Engineer: The target is a DUF4145 domain-containing protein from a Candidatus Pacearchaeota archaeon, possibly just one domain of it.

Its sequence is: MEDIIQEKISADHLLYVSLKYTKTGDVIINLILRWKSIINRCFDALLADAKKRKKIKEIPTIPKHRIEILKEMFKDNENVTKVIEVYEFFNKIQGLDKNVEHEYRKNLTLNVFYNGQWIAINMDKLKEYNALLESFISFVKQSF

The starting binder, an 80-residue minibinder, is: QSAAKLIVEIIESKIDAKEKKSPDERKEFIKAAIENLQEFRKDLKEPAKKPKNKITKKLYQEDLELYEKLYDKLVKKLEQ

This is the structural model for those sequences.
């Protein structure tokens, strides 16, 4: 948990401070990659707890199998299901077609083509992702 | 890995890329970056915008050190 909290503090600085003063699509991508890392550490903690409680016999090393187990374990938890969907998007984002609008300007927007749709990642969308992540971290903290 | 170090590296990389393609675009990018760093300085003078906890103060100090060096480089590049 301590390393998750430290990484979240750094991500918050990127979101609330760094993006205000260095408005680039590259900073948005770096923030998303830090969030992906945080989510993955949370997944590791949930899987380790599930093994300790003998809900699973082993933790898969194949990423697809890890996600499948998490989806089944938390199928009735709407927040966790949403986080898994967002994580899958974040995991692919570097390879997707992208363009940037208003770089270094107010209303900076990173447009990303995902599953046949353009997704606009502006400040409001980033705050939406952050709120989801904070709720997920709180859930993980309470689970132990 | 420091967020401020990554941000400085990103900005320097973008300037290098524009230097090779378009002098006018490079100049406009440098001006925009200078304006944003001046806003950072202005915000640090306002008491309501100053960080209040120990961890946040440390992150702001790291930003200040790296951004001031970047600012000096950008001003010199604009004069060339």
């Amino acid at each position: 948990m301590e390393d998750i909290i430290q990484e979240k503090i750094s991500a918050d600085h990127l979101l609330y401070v760094s993006l205000k003063y260095t408005k680039t699509g590259d900073v948005i991508i770096n923030l998303i990659l830090r969030w992906k890392s945080i989510i993955n550490r949370c997944f590791d903690a949930l899987l380790a707890d599930a093994k300790k409680r003998k809900k699973i016999k082993e933790i898969p090393t194949i990423p697809k199998h890890r996600i499948e187990i998490l989806k089944e374990m938390f199928k009735d938890n709407e927040n966790v299901t949403k986080v898994i969907e967002v994580y899958e998007f974040f995991n692919k984002i570097q390879g997707l077609d992208k363009n940037v609008e208003h770089e270094y300007r107010k209303n900076l927007t990173l447009n990303v083509f995902y599953n046949g749709q353009w997704i606009a990642i502006n400040m409001d969308k980033l705050k939406e992702y952050n709120a989801l992540l904070e709720s997920f971290i709180s859930f993980v903290k309470q689970s132990f | 890995q420091s967020a401020a170090k990554l941000i400085v590296e990103i900005i320097e990389s973008k300037i290098d890329a524009k230097e090779k393609k378009s002098p006018d675009e490079r100049k406009e990018f440098i001006k925009a970056a200078i304006e944003n760093l001046q806003e950072f300085r202005k915000d640090l003078k306002e008491p309501a915008k100053k960080p209040k906890n120990k961890i946040t103060k440390k992150l702001y100090q790291e930003d200040l050190e790296l951004y001031e060096k970047l600012y000096d480089k950008l001003v010199k590049k604009l004069e060339q």

Where is the site?

Analyst: It covers a mostly helical stretch of the target from Gln6 to Arg34, plus a loop carrying Glu103, Tyr104 and Arg105. All structures and outcomes here are computed, and no binding has been measured.

Engineer: Take F40L first. The binder's Phe40, in helix 2, rests against the target's Tyr21.

Analyst: Predicted binding is weaker, so the start remains the baseline. The mutant cannot be placed reliably, perhaps because leucine lacks a broad ring to set against the tyrosine.

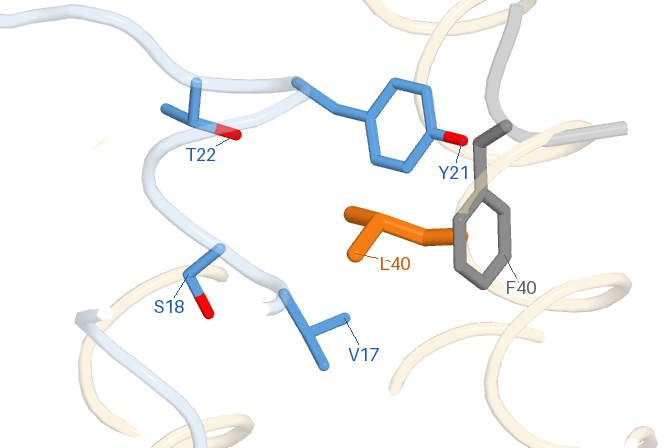
F40L near the target's Val17 and Tyr21, with the old side chain gray, the new one orange and target residues blue. The close-ups each come from a single predicted structure, whose polar contacts are dashed; a bond that most other predictions lack is treated as absent in the text.

Engineer: What about A48I? Ala48, also in helix 2, has no steady contact with the target.

Analyst: This mutant becomes the baseline, with stronger predicted binding. Ile48 makes no steady contact either, but the binder's Lys49 no longer lies near the target's Lys20. Relief of that repulsion may explain the gain.

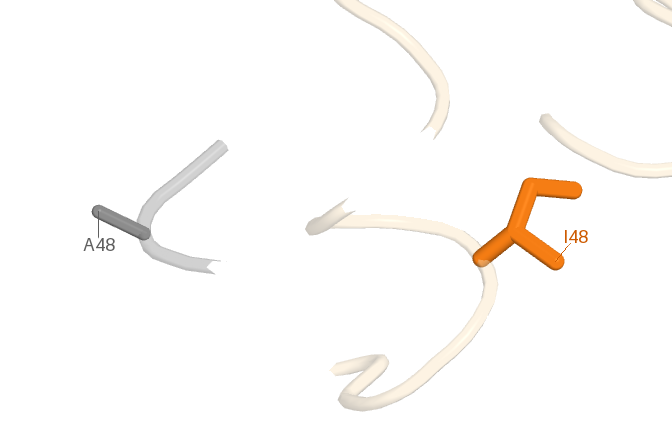
A48I, with the old binder laid onto the new pose and no target residue close enough to draw.

Engineer: And L6I with L59V? Leu6 in helix 1 touches the target's Asn30, and Leu59 in helix 3 its His13.

Analyst: Predicted binding is far weaker, with no dependable pose. Both new side chains branch close to the backbone and may fit these helices poorly, though neither can be singled out.

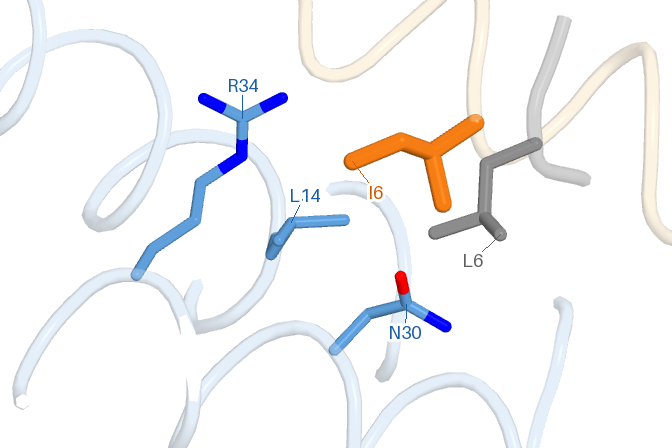
L6I near the target's Leu14, Asn30 and Arg34.

Engineer: Y60L replaces a helix 3 tyrosine lying against the target's His13 and Val17.

Analyst: Predicted binding hardly changes, and the baseline stays. Leu60 reaches the same residues, suggesting that nonpolar bulk suffices here.

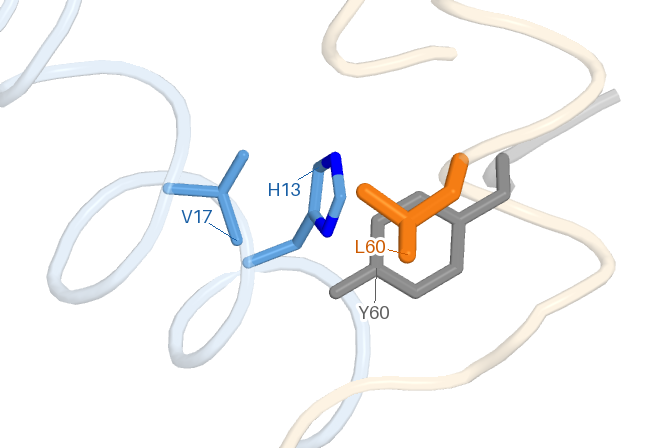
Y60L beside the target's His13 and Val17.

Engineer: How do S2L and E39Q fare together? The binder's Ser2 grazes the target's Arg34, and its Glu39 leans on Tyr21.

Analyst: They give weaker predicted binding. Leu2 still only brushes Arg34, Gln39 mostly loses Tyr21, and the salt bridge from the binder's Asp43 to Lys20 disappears. That looser hold may be the cause.

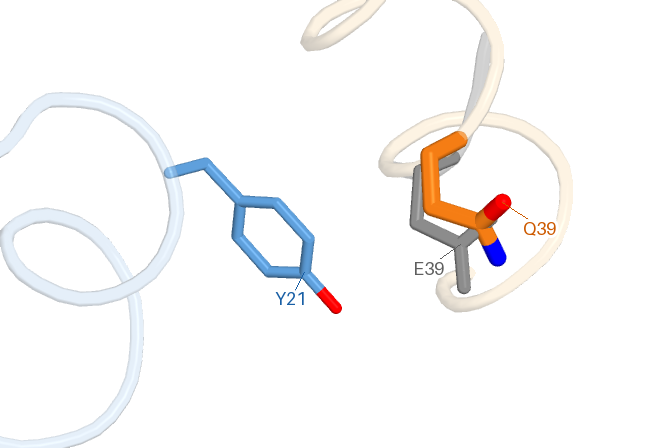
E39Q beside the target's Tyr21.

Engineer: Now E39W with D63H. Glu39 touches Tyr21, while Asp63 in helix 3 hydrogen-bonds to the target's His13.

Analyst: Binding is predicted to be weaker. The pose shifts, putting Trp39 against the target's His13 and Leu14, and His63 against Val17. The binder's Tyr67 takes up a hydrogen bond to His13, but helix 1 loses contacts with Thr22, Asp26 and Val27, which probably outweighs the gains.

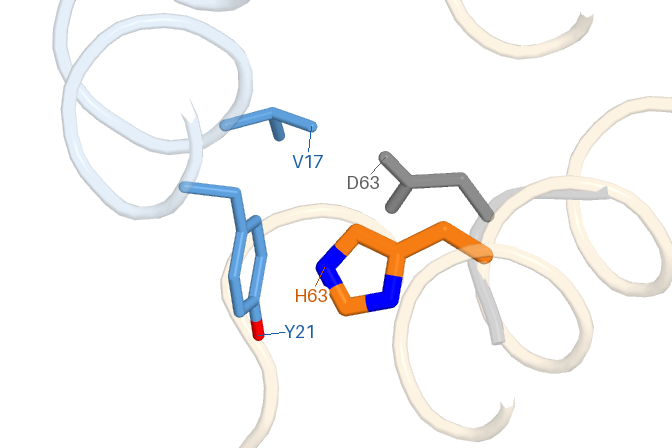
D63H near the target's Val17 and Tyr21, with the old binder laid onto the new pose.

Engineer: What of N36V with D63Q? The binder's Asn36 hydrogen-bonds to the backbone of Tyr21, and its Asp63 to His13.

Analyst: The pair makes predicted binding far weaker and leaves the pose uncertain. Valine's side chain cannot hydrogen-bond, and glutamine is longer than aspartate and uncharged, so either could be responsible.

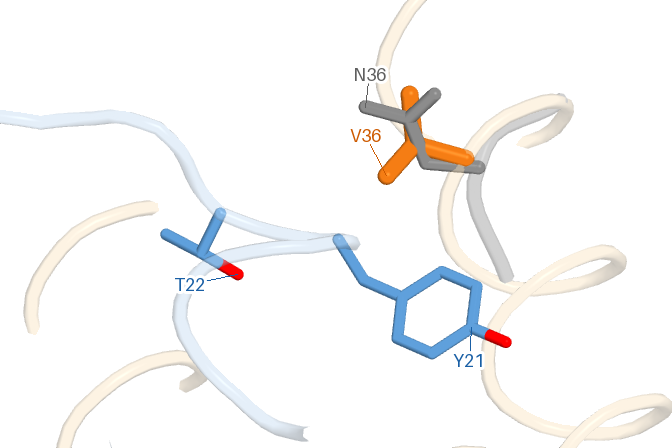
N36V near the target's Tyr21 and Thr22, with the mutant laid onto the earlier pose.

Engineer: L6W puts a large ring where Leu6 meets the target's Asn30.

Analyst: Predicted binding is about level, so it is not kept. Trp6 also reaches the target's Asp26 and Val27, and the binder's Asn36 gains a hydrogen bond to Lys23. There seems to be room, but little reward for filling it.

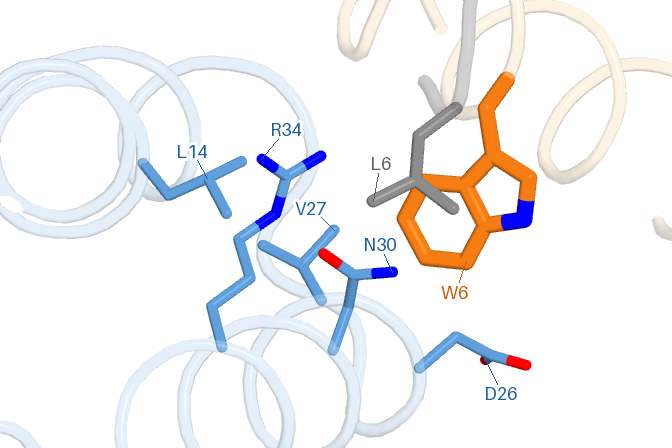
L6W near the target's Asp26, Val27 and Asn30.

Engineer: Consider A3I with F40Y. The binder's Ala3 touches the target's Leu14, and Phe40 sits on Tyr21.

Analyst: Stronger predicted binding makes this the baseline. Ile3 spreads across the target's Ser10, His13 and Leu14, while Tyr40 keeps a ring against Tyr21. Fuller packing may help, but the credit is shared.

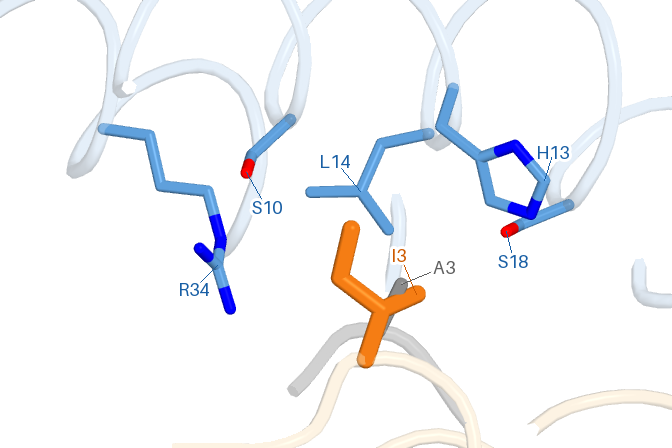
A3I near the target's Ser10, His13 and Leu14.

Engineer: What does Y40L do, replacing the ring now against Tyr21?

Analyst: Predicted binding becomes far weaker, and no trustworthy pose emerges. Leucine has now fallen short of both phenylalanine and tyrosine, which points to an aromatic preference.

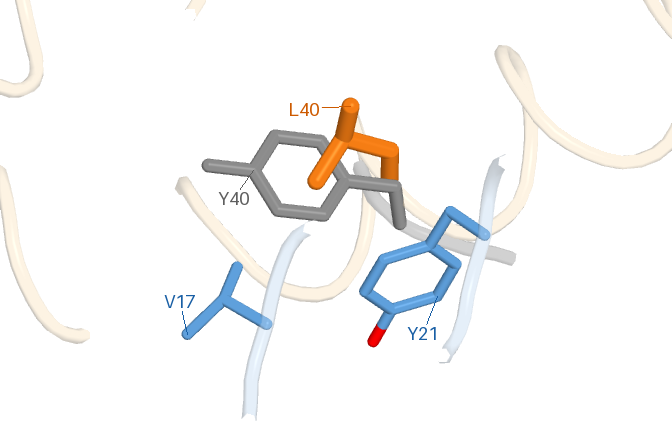
Y40L near the target's Val17 and Tyr21.

Engineer: Next, L6Q with K14E. Leu6 meets Asn30, and the binder's Lys14 touches the target's Thr24 and forms salt bridges with Asp26 and Glu103.

Analyst: Far weaker binding is predicted, without a settled pose. A glutamate facing those acids would probably be repelled, although L6Q may contribute.

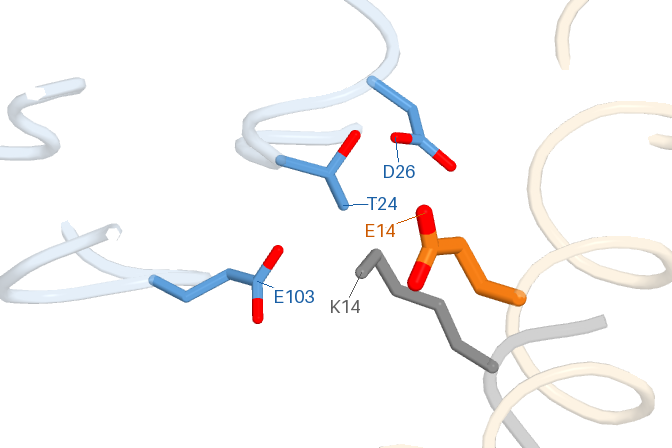
K14E near the target's Thr24, Asp26 and Glu103.

Engineer: And I3Q with F29D? Ile3 covers Ser10, His13 and Leu14, while Phe29 in helix 2 lies against the target's Tyr104.

Analyst: Predicted binding is stronger, and both substitutions join the baseline. Gln3 hydrogen-bonds to the target's Arg34 and the Ser10 backbone while still touching Leu14. Asp29 stays against Tyr104 and forms a salt bridge with Arg105, which the binder's Glu28 and Ala32 now also contact. Each substitution finds polar partners, so either or both may help.

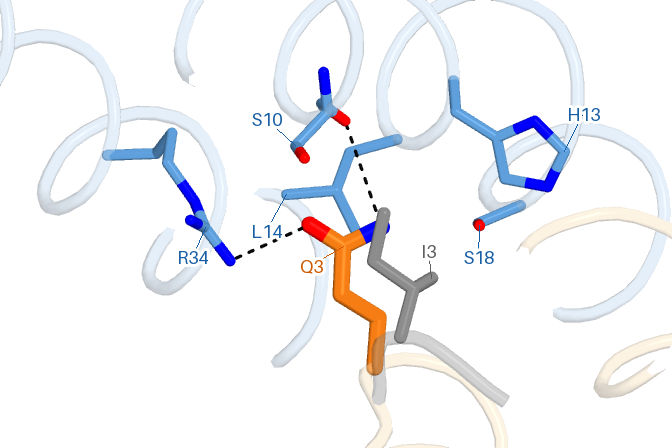
I3Q near the target's Ser10, Leu14 and Arg34.

Engineer: D43R reverses a charge. The binder's Asp43 has a salt bridge to Lys20 and a hydrogen bond to Tyr21.

Analyst: Predicted binding is essentially unchanged, as is the baseline. Arg43 loses both bonds and puts a positive charge near Lys20, while Glu39 regains contact with Tyr21. The contacts don't explain why this costs so little.

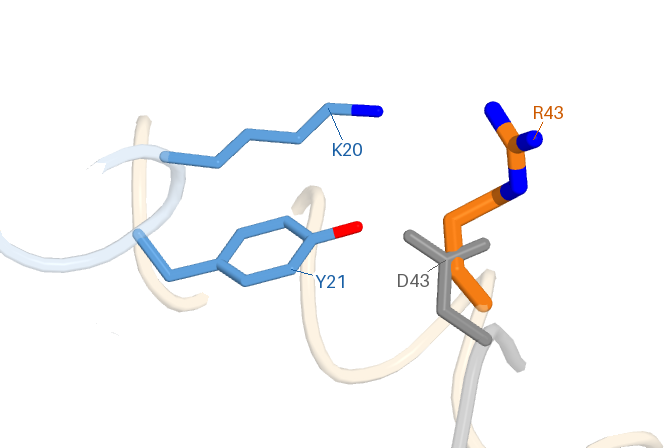
D43R beside the target's Lys20 and Tyr21.

Engineer: How about I10Q? Ile10 in helix 1 presses against the target's Asp26.

Analyst: Predicted binding is far stronger, giving a new baseline. Gln10 keeps the Asp26 contact and adds a hydrogen bond to Asn30. An amide probably suits this polar patch better than a hydrocarbon does.

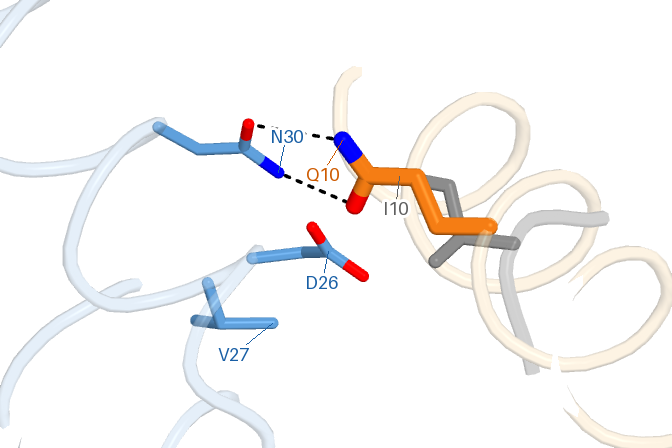
I10Q near the target's Asp26, Val27 and Asn30.

Engineer: Then N36Y with N53L. Asn36 touches Tyr21 and now hydrogen-bonds to the Tyr104 backbone, while the binder's Asn53, in a loop, skims the target's Ile9.

Analyst: This mutant has far weaker predicted binding and no reliable placement. Tyrosine may be too bulky between the target's two tyrosines, though the loop substitution could also matter.

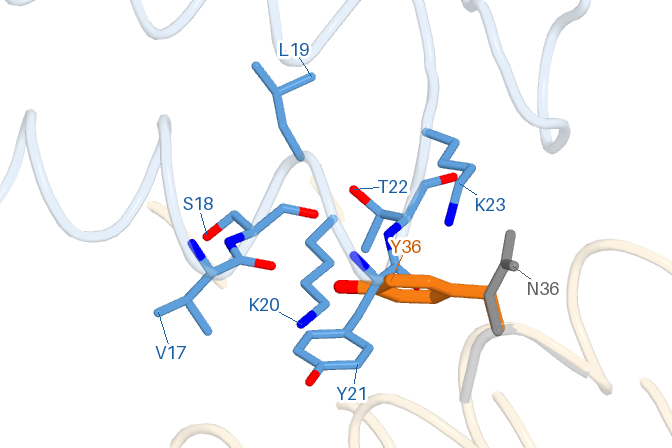
N36Y near the target's Tyr21, Thr22 and Lys23, with the mutant laid onto the earlier pose.

Engineer: What happens with Q3I and L59S? Gln3 bonds to Ser10 and Arg34, and Leu59 rests on His13.

Analyst: Binding comes out weaker in the prediction. Ile3 retains only Leu14. Ser59 hydrogen-bonds to His13, but the binder's Tyr60 leaves that histidine and Ile55 slides away from the target's Gln6 and Ile9. Lost bonds at position 3 or looser helix 3 packing could account for it.

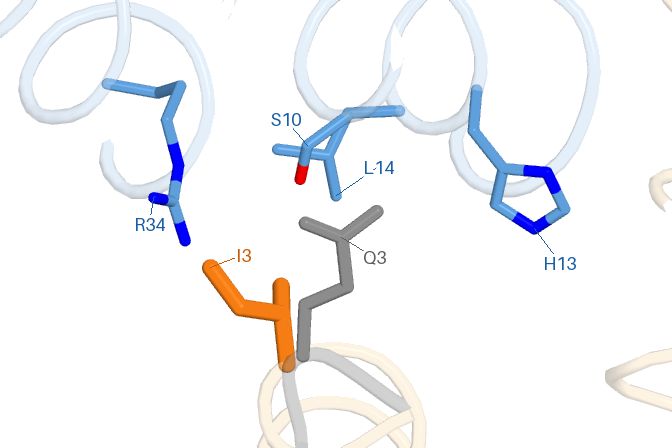
Q3I near the target's Ser10, Leu14 and Arg34.

Engineer: And Y60L with E65V? Tyr60 touches His13 and Val17, while the binder's Glu65 has no steady target contact.

Analyst: Predicted binding stays about the same, so neither is kept. Leu60 touches only His13 and Val65 has no steady partner, again suggesting that the ring at position 60 is dispensable.

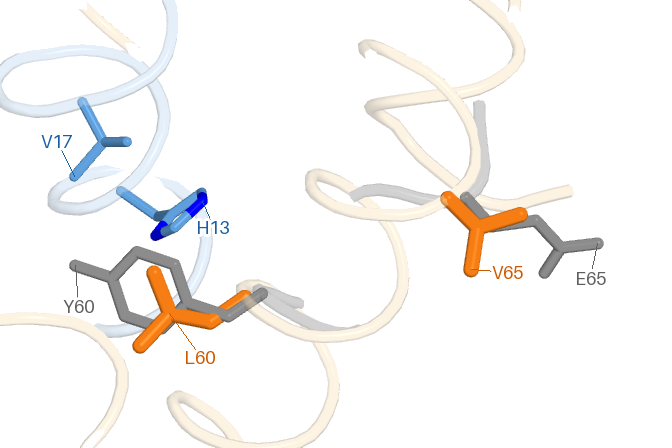
Y60L and E65V, with the target's His13 and Val17.

Engineer: Which design is best overall?

Analyst: The baseline reached with I10Q, which also carries A3Q, F29D, F40Y and A48I relative to the start. Its predicted binding is far stronger than the start's, and its interface is modelled with confidence.

Its sequence is: QSQAKLIVEQIESKIDAKEKKSPDERKEDIKAAIENLQEYRKDLKEPIKKPKNKITKKLYQEDLELYEKLYDKLVKKLEQ

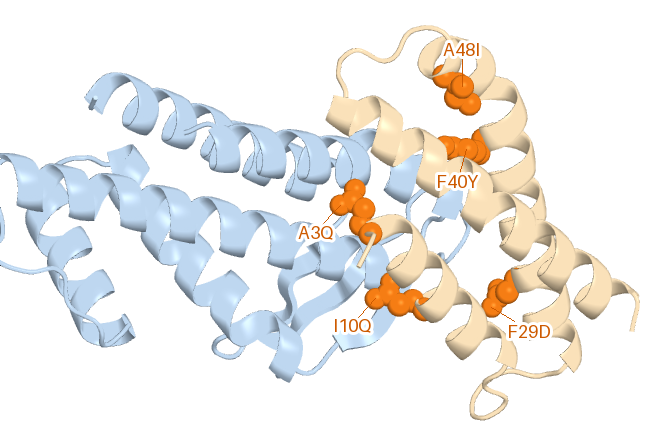
The final complex, with the target pale blue, the binder pale orange and side chains that differ from the start as orange spheres.

Engineer: So what does this target want from a binder?

Analyst: The predictions favor an aromatic ring at binder position 40 against the target's Tyr21, and glutamine at 10 beside Asp26 and Asn30. Isoleucine at 48 helps, apparently indirectly.

With less certainty, since these changed only in pairs, they favor glutamine at 3 for Ser10 and Arg34, aspartate at 29 for Arg105, and lysine at 14 for Asp26 and Glu103. The same caution applies to keeping the binder's Asn36 and Glu39 beside Tyr21, and its Leu59 and Asp63 on His13.

Positions 6, 43 and 60 each tolerate a quite different side chain. Avoid leucine at 40, and be wary of an acid at 14 or of trading Asn36 for a hydrophobic residue.